The starting design was a 65-residue minibinder against vacuolar protein-sorting-associated protein 25 from Pterygota. It lay against the target's N-terminal region, mainly through its own helix 3.

Target sequence: MAEIEWPWQYNFPPFFTLQPHSETQQKQLMTWTSLVLDYYRATKQSVLDIREMYATPLFNNTEIKRKLSIEVVQLILDSLLKSGKASPLDKSKQRWLIYWHTLDEWGETIYNWAQMNGLIGSVCTLFELIQGDNTVDEEFFGLDTEVVTRALKTLESQGKAELMFFDDNQGVKFF

Starting design: NNSSDYLTEDQIEKILAILRKYLGMTDSQLKIAREILKEMPVGNPKDDQLENVAYRAKLKYLEQQ

The predicted pose of the binder on its target:
Amino acid sequence: MAEIEWPWQYNFPPFFTLQPHSETQQKQLMTWTSLVLDYYRATKQSVLDIREMYATPLFNNTEIKRKLSIEVVQLILDSLLKSGKASPLDKSKQRWLIYWHTLDEWGETIYNWAQMNGLIGSVCTLFELIQGDNTVDEEFFGLDTEVVTRALKTLESQGKAELMFFDDNQGVKFF
Amino acid sequence: NNSSDYLTEDQIEKILAILRKYLGMTDSQLKIAREILKEMPVGNPKDDQLENVAYRAKLKYLEQQ
Repeated sequence: MAEIEWPWQYNFPPFFTLQPHSETQQKQLMTWTSLVLDYYRATKQSVLDIREMYATPLFNNTEIKRKLSIEVVQLILDSLLKSGKASPLDKSKQRWLIYWHTLDEWGETIYNWAQMNGLIGSVCTLFELIQGDNTVDEEFFGLDTEVVTRALKTLESQGKAELMFFDDNQGVKFF
Repeated sequence: NNSSDYLTEDQIEKILAILRKYLGMTDSQLKIAREILKEMPVGNPKDDQLENVAYRAKLKYLEQQ
């Protein structure tokens, strides 16, 4: 199991059935939303593929033999989309990016790292950001390339960075 | 209106036994569930309504800790 604080609701069978009482349902969906983000943060995963959603313990608790319906998973994803913590990767909405920080927060985190390390005015490859020796201890280490690219585009829109491409590589210059 | 549709004491005890057996509710949680059941205007609650009662009782129990 992923190394997270699993909520008590995860081992309570009714957590896996959409609750009809509105106050209870709101709390249920808030707990699911938080659990999804915690799971993706702890496992360093960025892509939720609906076709494989039961392959992990997140939506399929085999100990109590309960799994979350696709309808409720869609409600959770819609809530994450509204809060800026998820977006669909395709028009069929089968695959979703999950960000346990907003893209703006990821951009700011990367920019602050660049400032603290004297890299303003320098070019970094995306590989150096997510797999490099100098970033191994940073929260953005190991992020999906698409998530990092979208985060850097938020900096680009602020005039703080410029994305660039050269010979099969993606890079970024910070300003 | 049909306010006589509230659960009887015997019906409540049968429901609490179900909640204990199938949802593992403790005596403290069942005390809260009993109060919720007393106020329900439904004489024959369906399974999802009973699950909701259990969920609400557990949430309220935790708020009291």

Binder Y55 sat at the center, with K58, L59 and L62 against target W8 and N52 hydrogen-bonded to target Q19. Binder E51 and E63 formed salt bridges with target R66 and K27, while L23 reached in from helix 1. All structures here were computed, and every binding outcome is a prediction from a modeled interface, not a measurement.

## Candidate 1: L23P+L59Q

Binder L23 had packed against target P13 and P14, and binder L59 against target W8. Replacing both was predicted to destabilize the complex severely. No reliable pose emerged. Proline may have disrupted helix 1, and polar glutamine may have covered the tryptophan poorly.

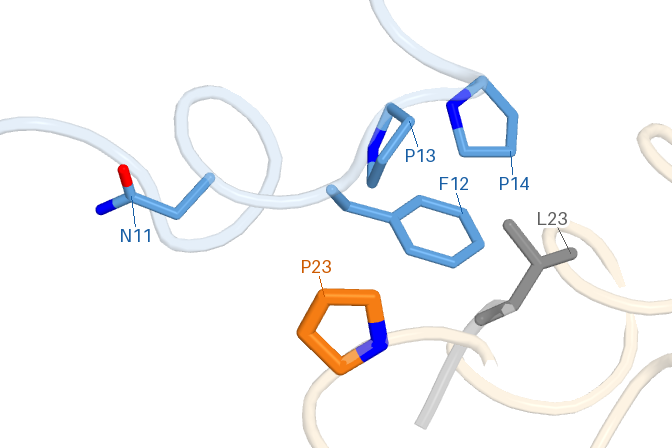
L23P laid onto the earlier pose near target F12, P13 and P14, with the old side chain gray, the new one orange and target residues blue. Dashes in these pictures mark polar contacts in a single prediction; some don't hold up in repeat predictions, and the text doesn't count them.

## Candidate 2: D48E+E51L

On helix 3, D48 had grazed target Q19 and P20, while E51 touched P14 and paired with R66. This candidate was expected to be a weaker binder than the starting design. E48 only brushed target T17 and L18. L51 kept the proline contact but lost the salt bridge, one possible cost.

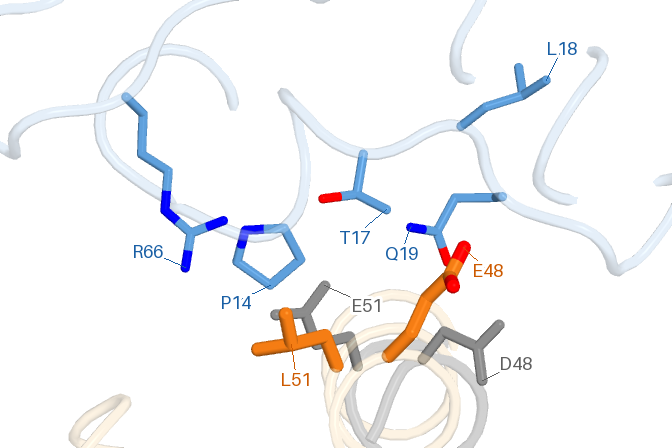
D48E+E51L beside target P14, T17, L18, Q19 and R66.

## Candidate 3: E51K+R56E

These mutations reversed the charges of binder E51, the partner of target R66, and binder R56, which lay against target H21 and T24. A much weaker binder was expected. The model found no dependable placement; repulsion between the new lysine and target R66 may have contributed.

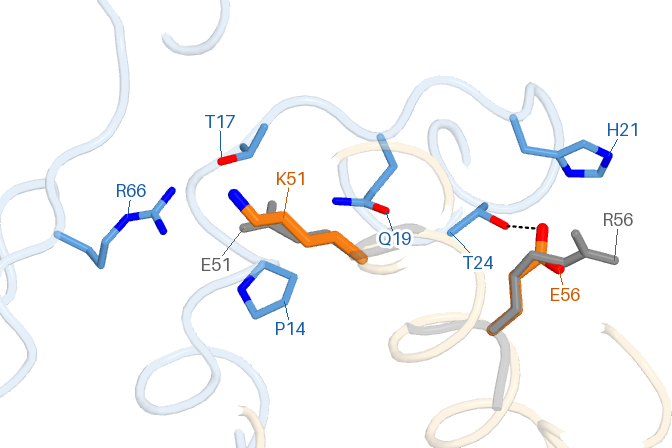
E51K+R56E near target P14, H21, T24 and R66.

## Candidate 4: K58E+L59Y

Both original residues had rested on target W8, with K58 also reaching F12. The pair was predicted to destabilize the complex greatly, and its pose was uncertain. A carboxylate beside aromatic rings or crowding by tyrosine could have been responsible.

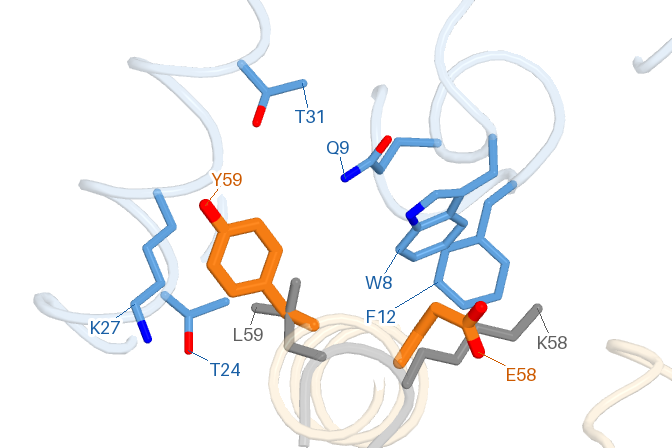
K58E+L59Y near target W8, F12, T24 and K27.

## Candidate 5: E51R+K58R

Arginines replaced binder E51, beside target P14 and R66, and binder K58, on target W8 and F12. Binding was expected to be far weaker. No trustworthy structure resulted. As in candidate 3, a positive charge at position 51 may have repelled target R66.

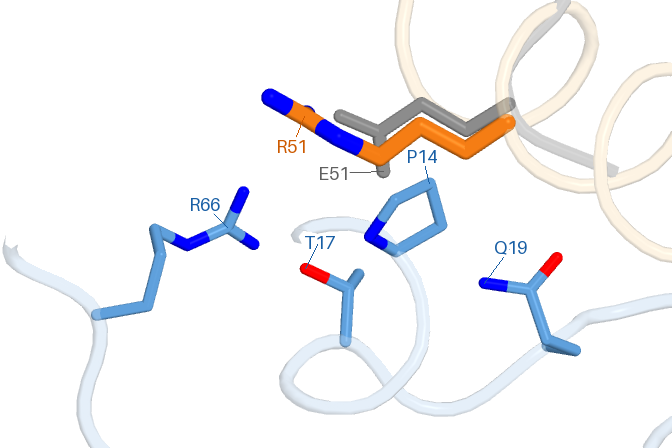
E51R laid onto the earlier pose near target P14, T17 and R66.

## Candidate 6: A54Q+Y55L

Binder A54 had only skimmed target F12, whereas Y55 lay among target F12, P14, F15, Q19, T24 and Q28. The prediction was a strongly destabilized complex. The binder could not be placed with confidence, perhaps because leucine could not fill the space of an aromatic ring.

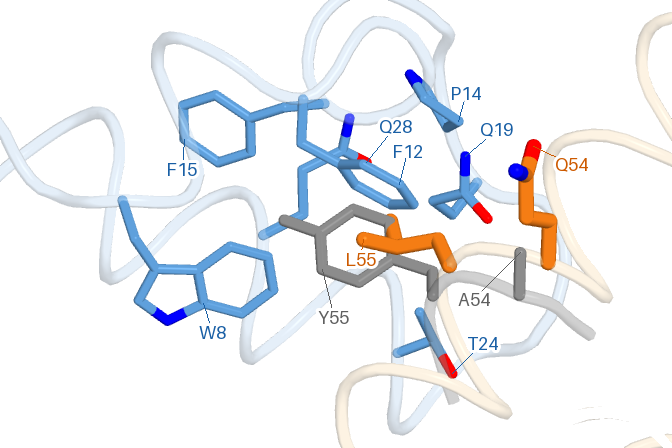
A54Q+Y55L among target F12, P14, F15, Q19, T24 and Q28.

## Candidate 7: D48E+L59Y

Binder D48 had sat at the fringe, near target Q19 and P20, and binder L59 on target W8. This candidate was expected to bind far more weakly. Its pose was unresolved. Sharing L59Y with candidate 4 cast suspicion on the bulky tyrosine, though that mutation was never tested alone.

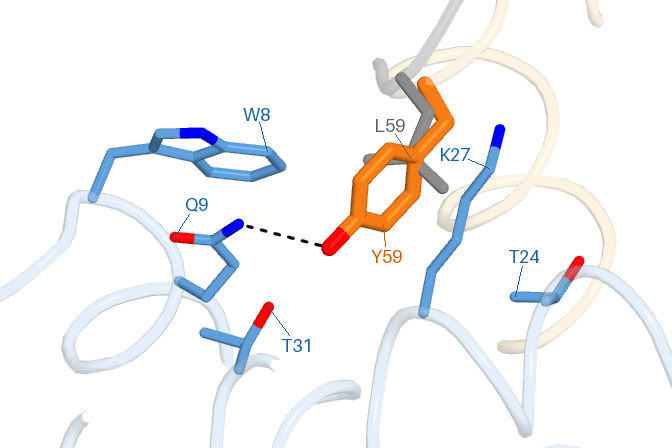
L59Y near target W8, T24, K27 and T31.

## Candidate 8: L23R+R56E

Binder L23 had covered target P13 and P14, and binder R56 had met target H21 and T24. A large destabilization was predicted, with no credible pose. Charged arginine probably suited the nonpolar prolines poorly, although R56E, shared with candidate 3, was also suspect.

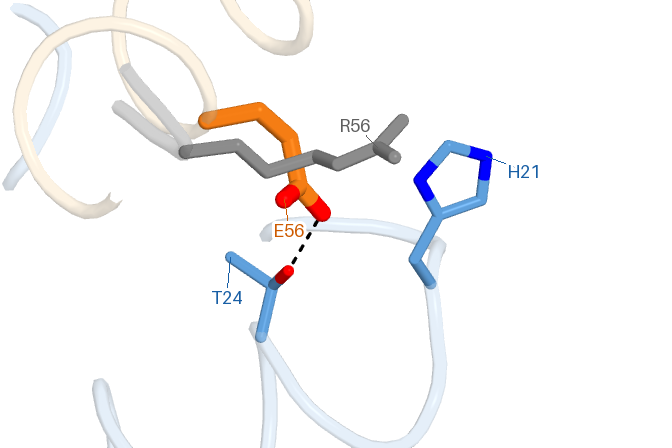
R56E beside target H21 and T24.

## Candidate 9: E51L+L62F

Binder E51 had contacted target P14 and R66, and binder L62 target W8. Predicted stability was essentially unchanged, so the starting design remained the running best. L51 kept P14, F62 kept W8, and binder L23 shifted from target P13 toward F12. Either the R66 salt bridge was dispensable, pointing to D48E in candidate 2, or phenylalanine offset its loss.

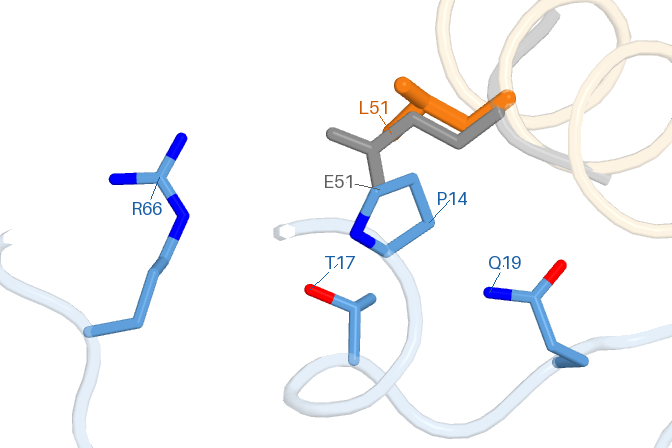
E51L near target P14, T17, Q19 and R66.

## Candidate 10: E51D+E63D

The glutamates that paired with target R66 and K27 each lost one methylene. This was predicted to stabilize the complex, and both mutations were carried forward in a new running best. Both salt bridges survived. D51 still touched target P14 and added packing and a hydrogen bond with T17, which binder D48 now also contacted. The shorter acids may have allowed a closer fit, but their contributions could not be separated.

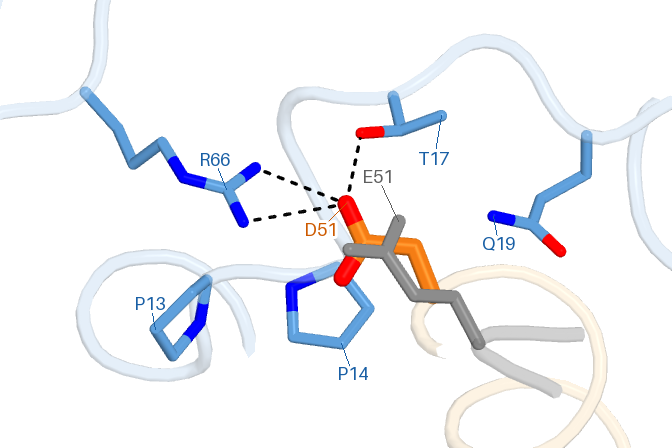
E51D near target P14, T17 and R66.

## Candidate 11: A54V+K58R

In the running best, A54 had lightly touched target F12 and P14, and K58 had lain on W8 and F12. The result was expected to be a much weaker binder. V54 gained packing on target F12, but R58 retained only W8. Binder L23 left both prolines for W8, and Y55 lost a contact with target Q9, suggesting that the added bulk disturbed neighboring packing.

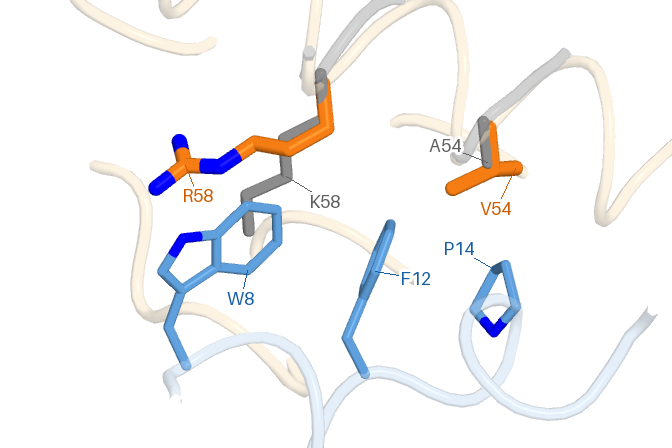
A54V+K58R against target W8, F12 and P14.

## Candidate 12: D47N+L62K

Binder D47 had made no lasting target contact, while L62 lay on target W8. Together, the mutations were predicted to destabilize the complex substantially. N47 remained unengaged, K62 still reached W8, and binder L59 lost a contact with target K27. Lysine may have been too polar for this spot, though the contacts hardly explained so large a drop.

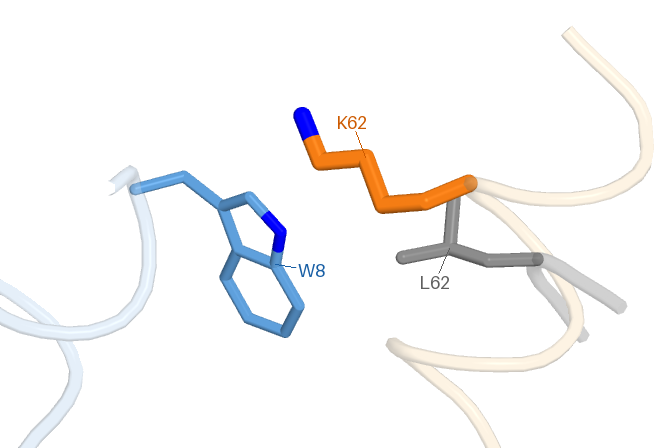
L62K beside target W8.

## Candidate 13: D51E+D63Q

Binder D51 had engaged target P14, T17 and R66, and D63 had paired with target K27. Far weaker binding was expected. E51 kept P14 and R66 but lost T17, while neutral Q63 only grazed K27. Binder D48, Y55 and L59 also lost target T17, Q9 and W8, respectively. The missing K27 salt bridge was a plausible cause.

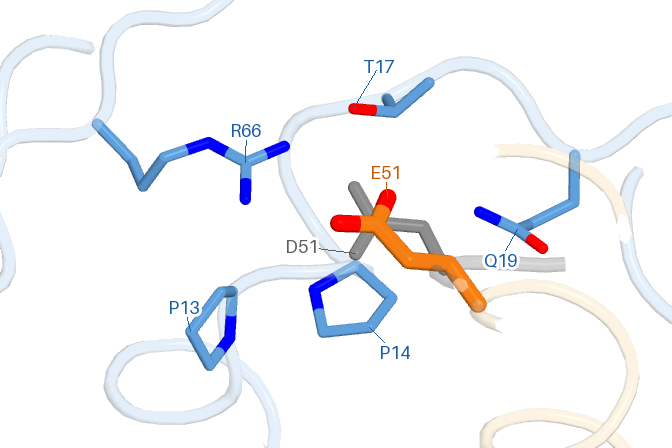
D51E near target P14, T17 and R66.

## Candidate 14: A54M+L62H

Binder A54 had been just within reach of target F12 and P14, and L62 had rested on target W8. The complex was predicted to be greatly destabilized, and no convincing pose was found. Methionine may have been too long, or histidine too polar.

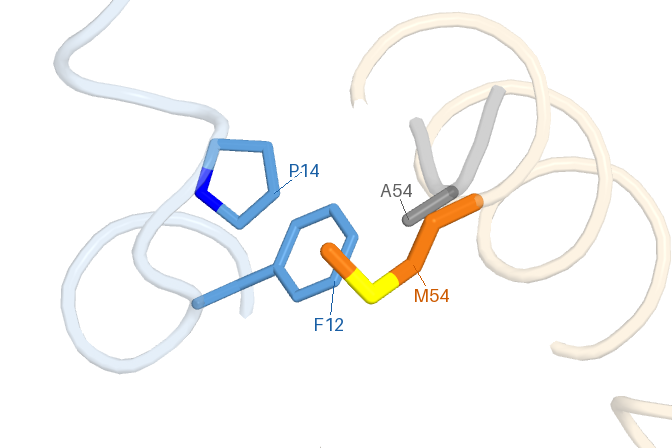
A54M near target F12 and P14.

## Candidate 15: L23V+A54I

Both positions faced target P14, with L23 also on P13 and A54 skimming F12. This candidate was expected to bind about as well as the running best and was not retained. V23 lost steady contact and binder Y55 lost target Q9, but I54 packed against target F12 and P14, perhaps compensating. Evidently, position 54 could accept a larger side chain in this setting.

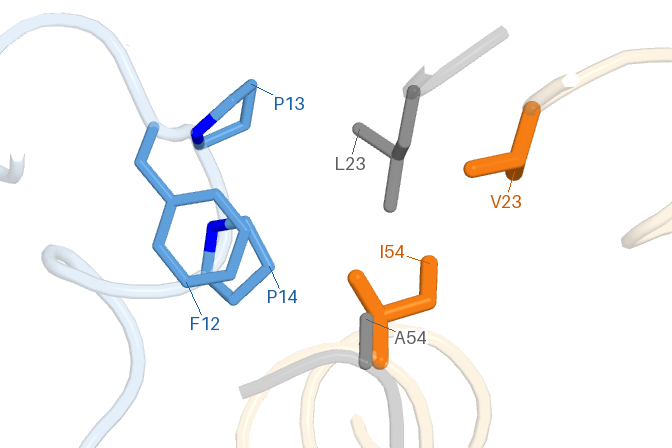
L23V+A54I around target F12, P13 and P14.

## Candidate 16: Y55T+L62V

Binder Y55 had contacted target Q9, F12, P14, F15, Q19, T24 and Q28, and L62 had covered target W8. A far weaker binder was expected. The pose changed, and neither new residue held a steady target contact. Both were probably too small, and their β-branching suits helices poorly.

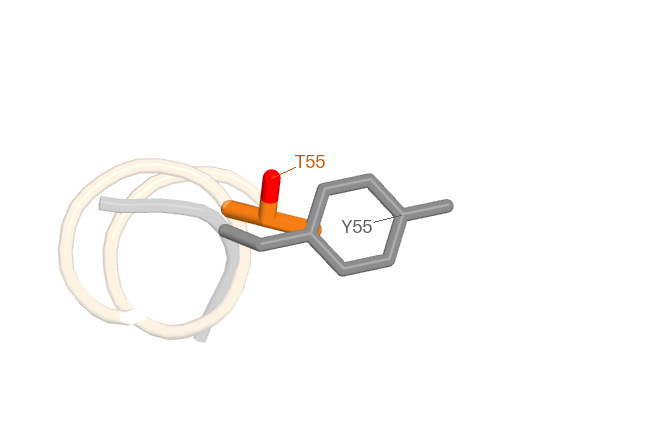
Y55T with the old binder laid onto the new pose, where no target residue is close enough to be drawn.

## Candidate 17: Y55F+K58A

Binder Y55 had filled the central site around target F12, P14 and F15, with K58 alongside on W8 and F12. These mutations were predicted to stabilize the complex, and both joined the running best. F55 kept the tyrosine's contacts and added target W8, which A58 also touched.

Helix 1 engaged differently: binder I18 and Y22 reached target F12, Y22 also met P13, and L23 left the prolines. Binder D48 and D51 lost target T17, and D51 no longer paired with R66. Removing the hydroxyl and the long, charged lysine may have let the nonpolar surfaces fit together better, though neither mutation was isolated.

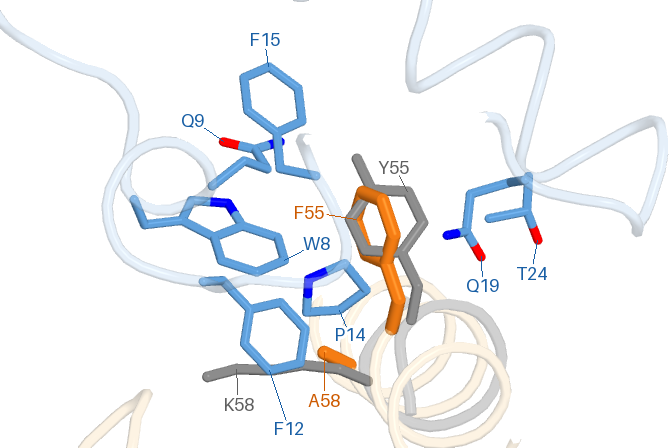
Y55F+K58A among target W8, Q9, F12, P14 and F15.

## Candidate 18: S4D+D51E

Binder S4, in a loop, had no persistent target contact, and D51 now touched only target P14. Little change in stability was predicted, so the running best stood. D4 stayed unengaged, while E51 kept P14 and restored the R66 salt bridge. That pairing apparently added little, and the tolerance of D51E here hinted that D63Q had been the costlier mutation in candidate 13.

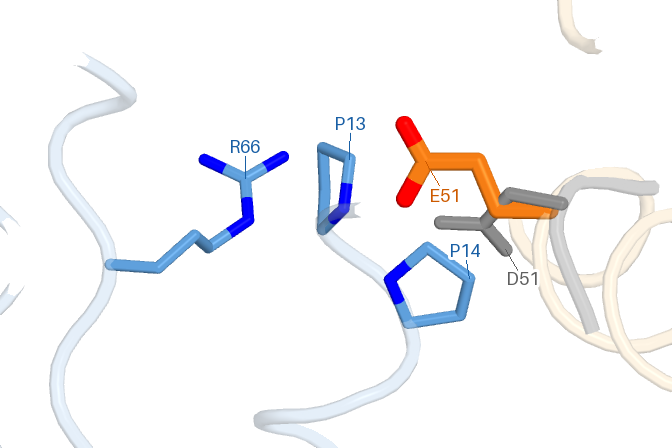
D51E near target P13, P14 and R66.

## The resulting design and the target's preferences

The best design overall was candidate 17, carrying E51D+Y55F+K58A+E63D. It had a confidently modeled interface and was expected to be a much stronger binder than the starting design.

Final design: NNSSDYLTEDQIEKILAILRKYLGMTDSQLKIAREILKEMPVGNPKDDQLDNVAFRAALKYLDQQ

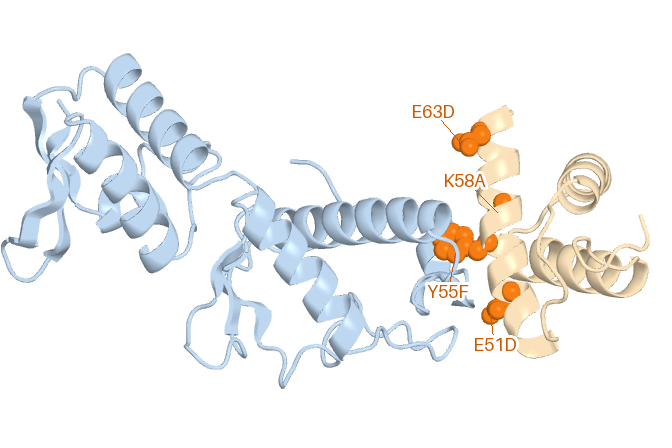
The whole final complex, with the target pale blue, the binder pale orange and side chains that differ from the start as orange spheres.

The predictions favored a nonpolar core over target W8, F12, P14 and F15. In the binder, that meant an aromatic ring at 55, best as phenylalanine paired with alanine at 58, plus leucine at 59 and leucine or possibly phenylalanine at 62. Binder I18, Y22 and L23 completed the cover from helix 1.

At the edges, they favored an acid at binder position 63 facing target K27. Position 51 accepted either acid, and its salt bridge with target R66 appeared optional. Binder N52 kept its hydrogen bond to target Q19 but was never varied, and R56 remained against target H21.

Because mutations always came in pairs, the warnings were tentative. The predictions disfavored positive charge at binder position 51, glutamate at 56, smaller nonaromatic residues at 55, glutamate or arginine at 58, proline or arginine at 23, and more polar replacements for the leucines at 59 and 62.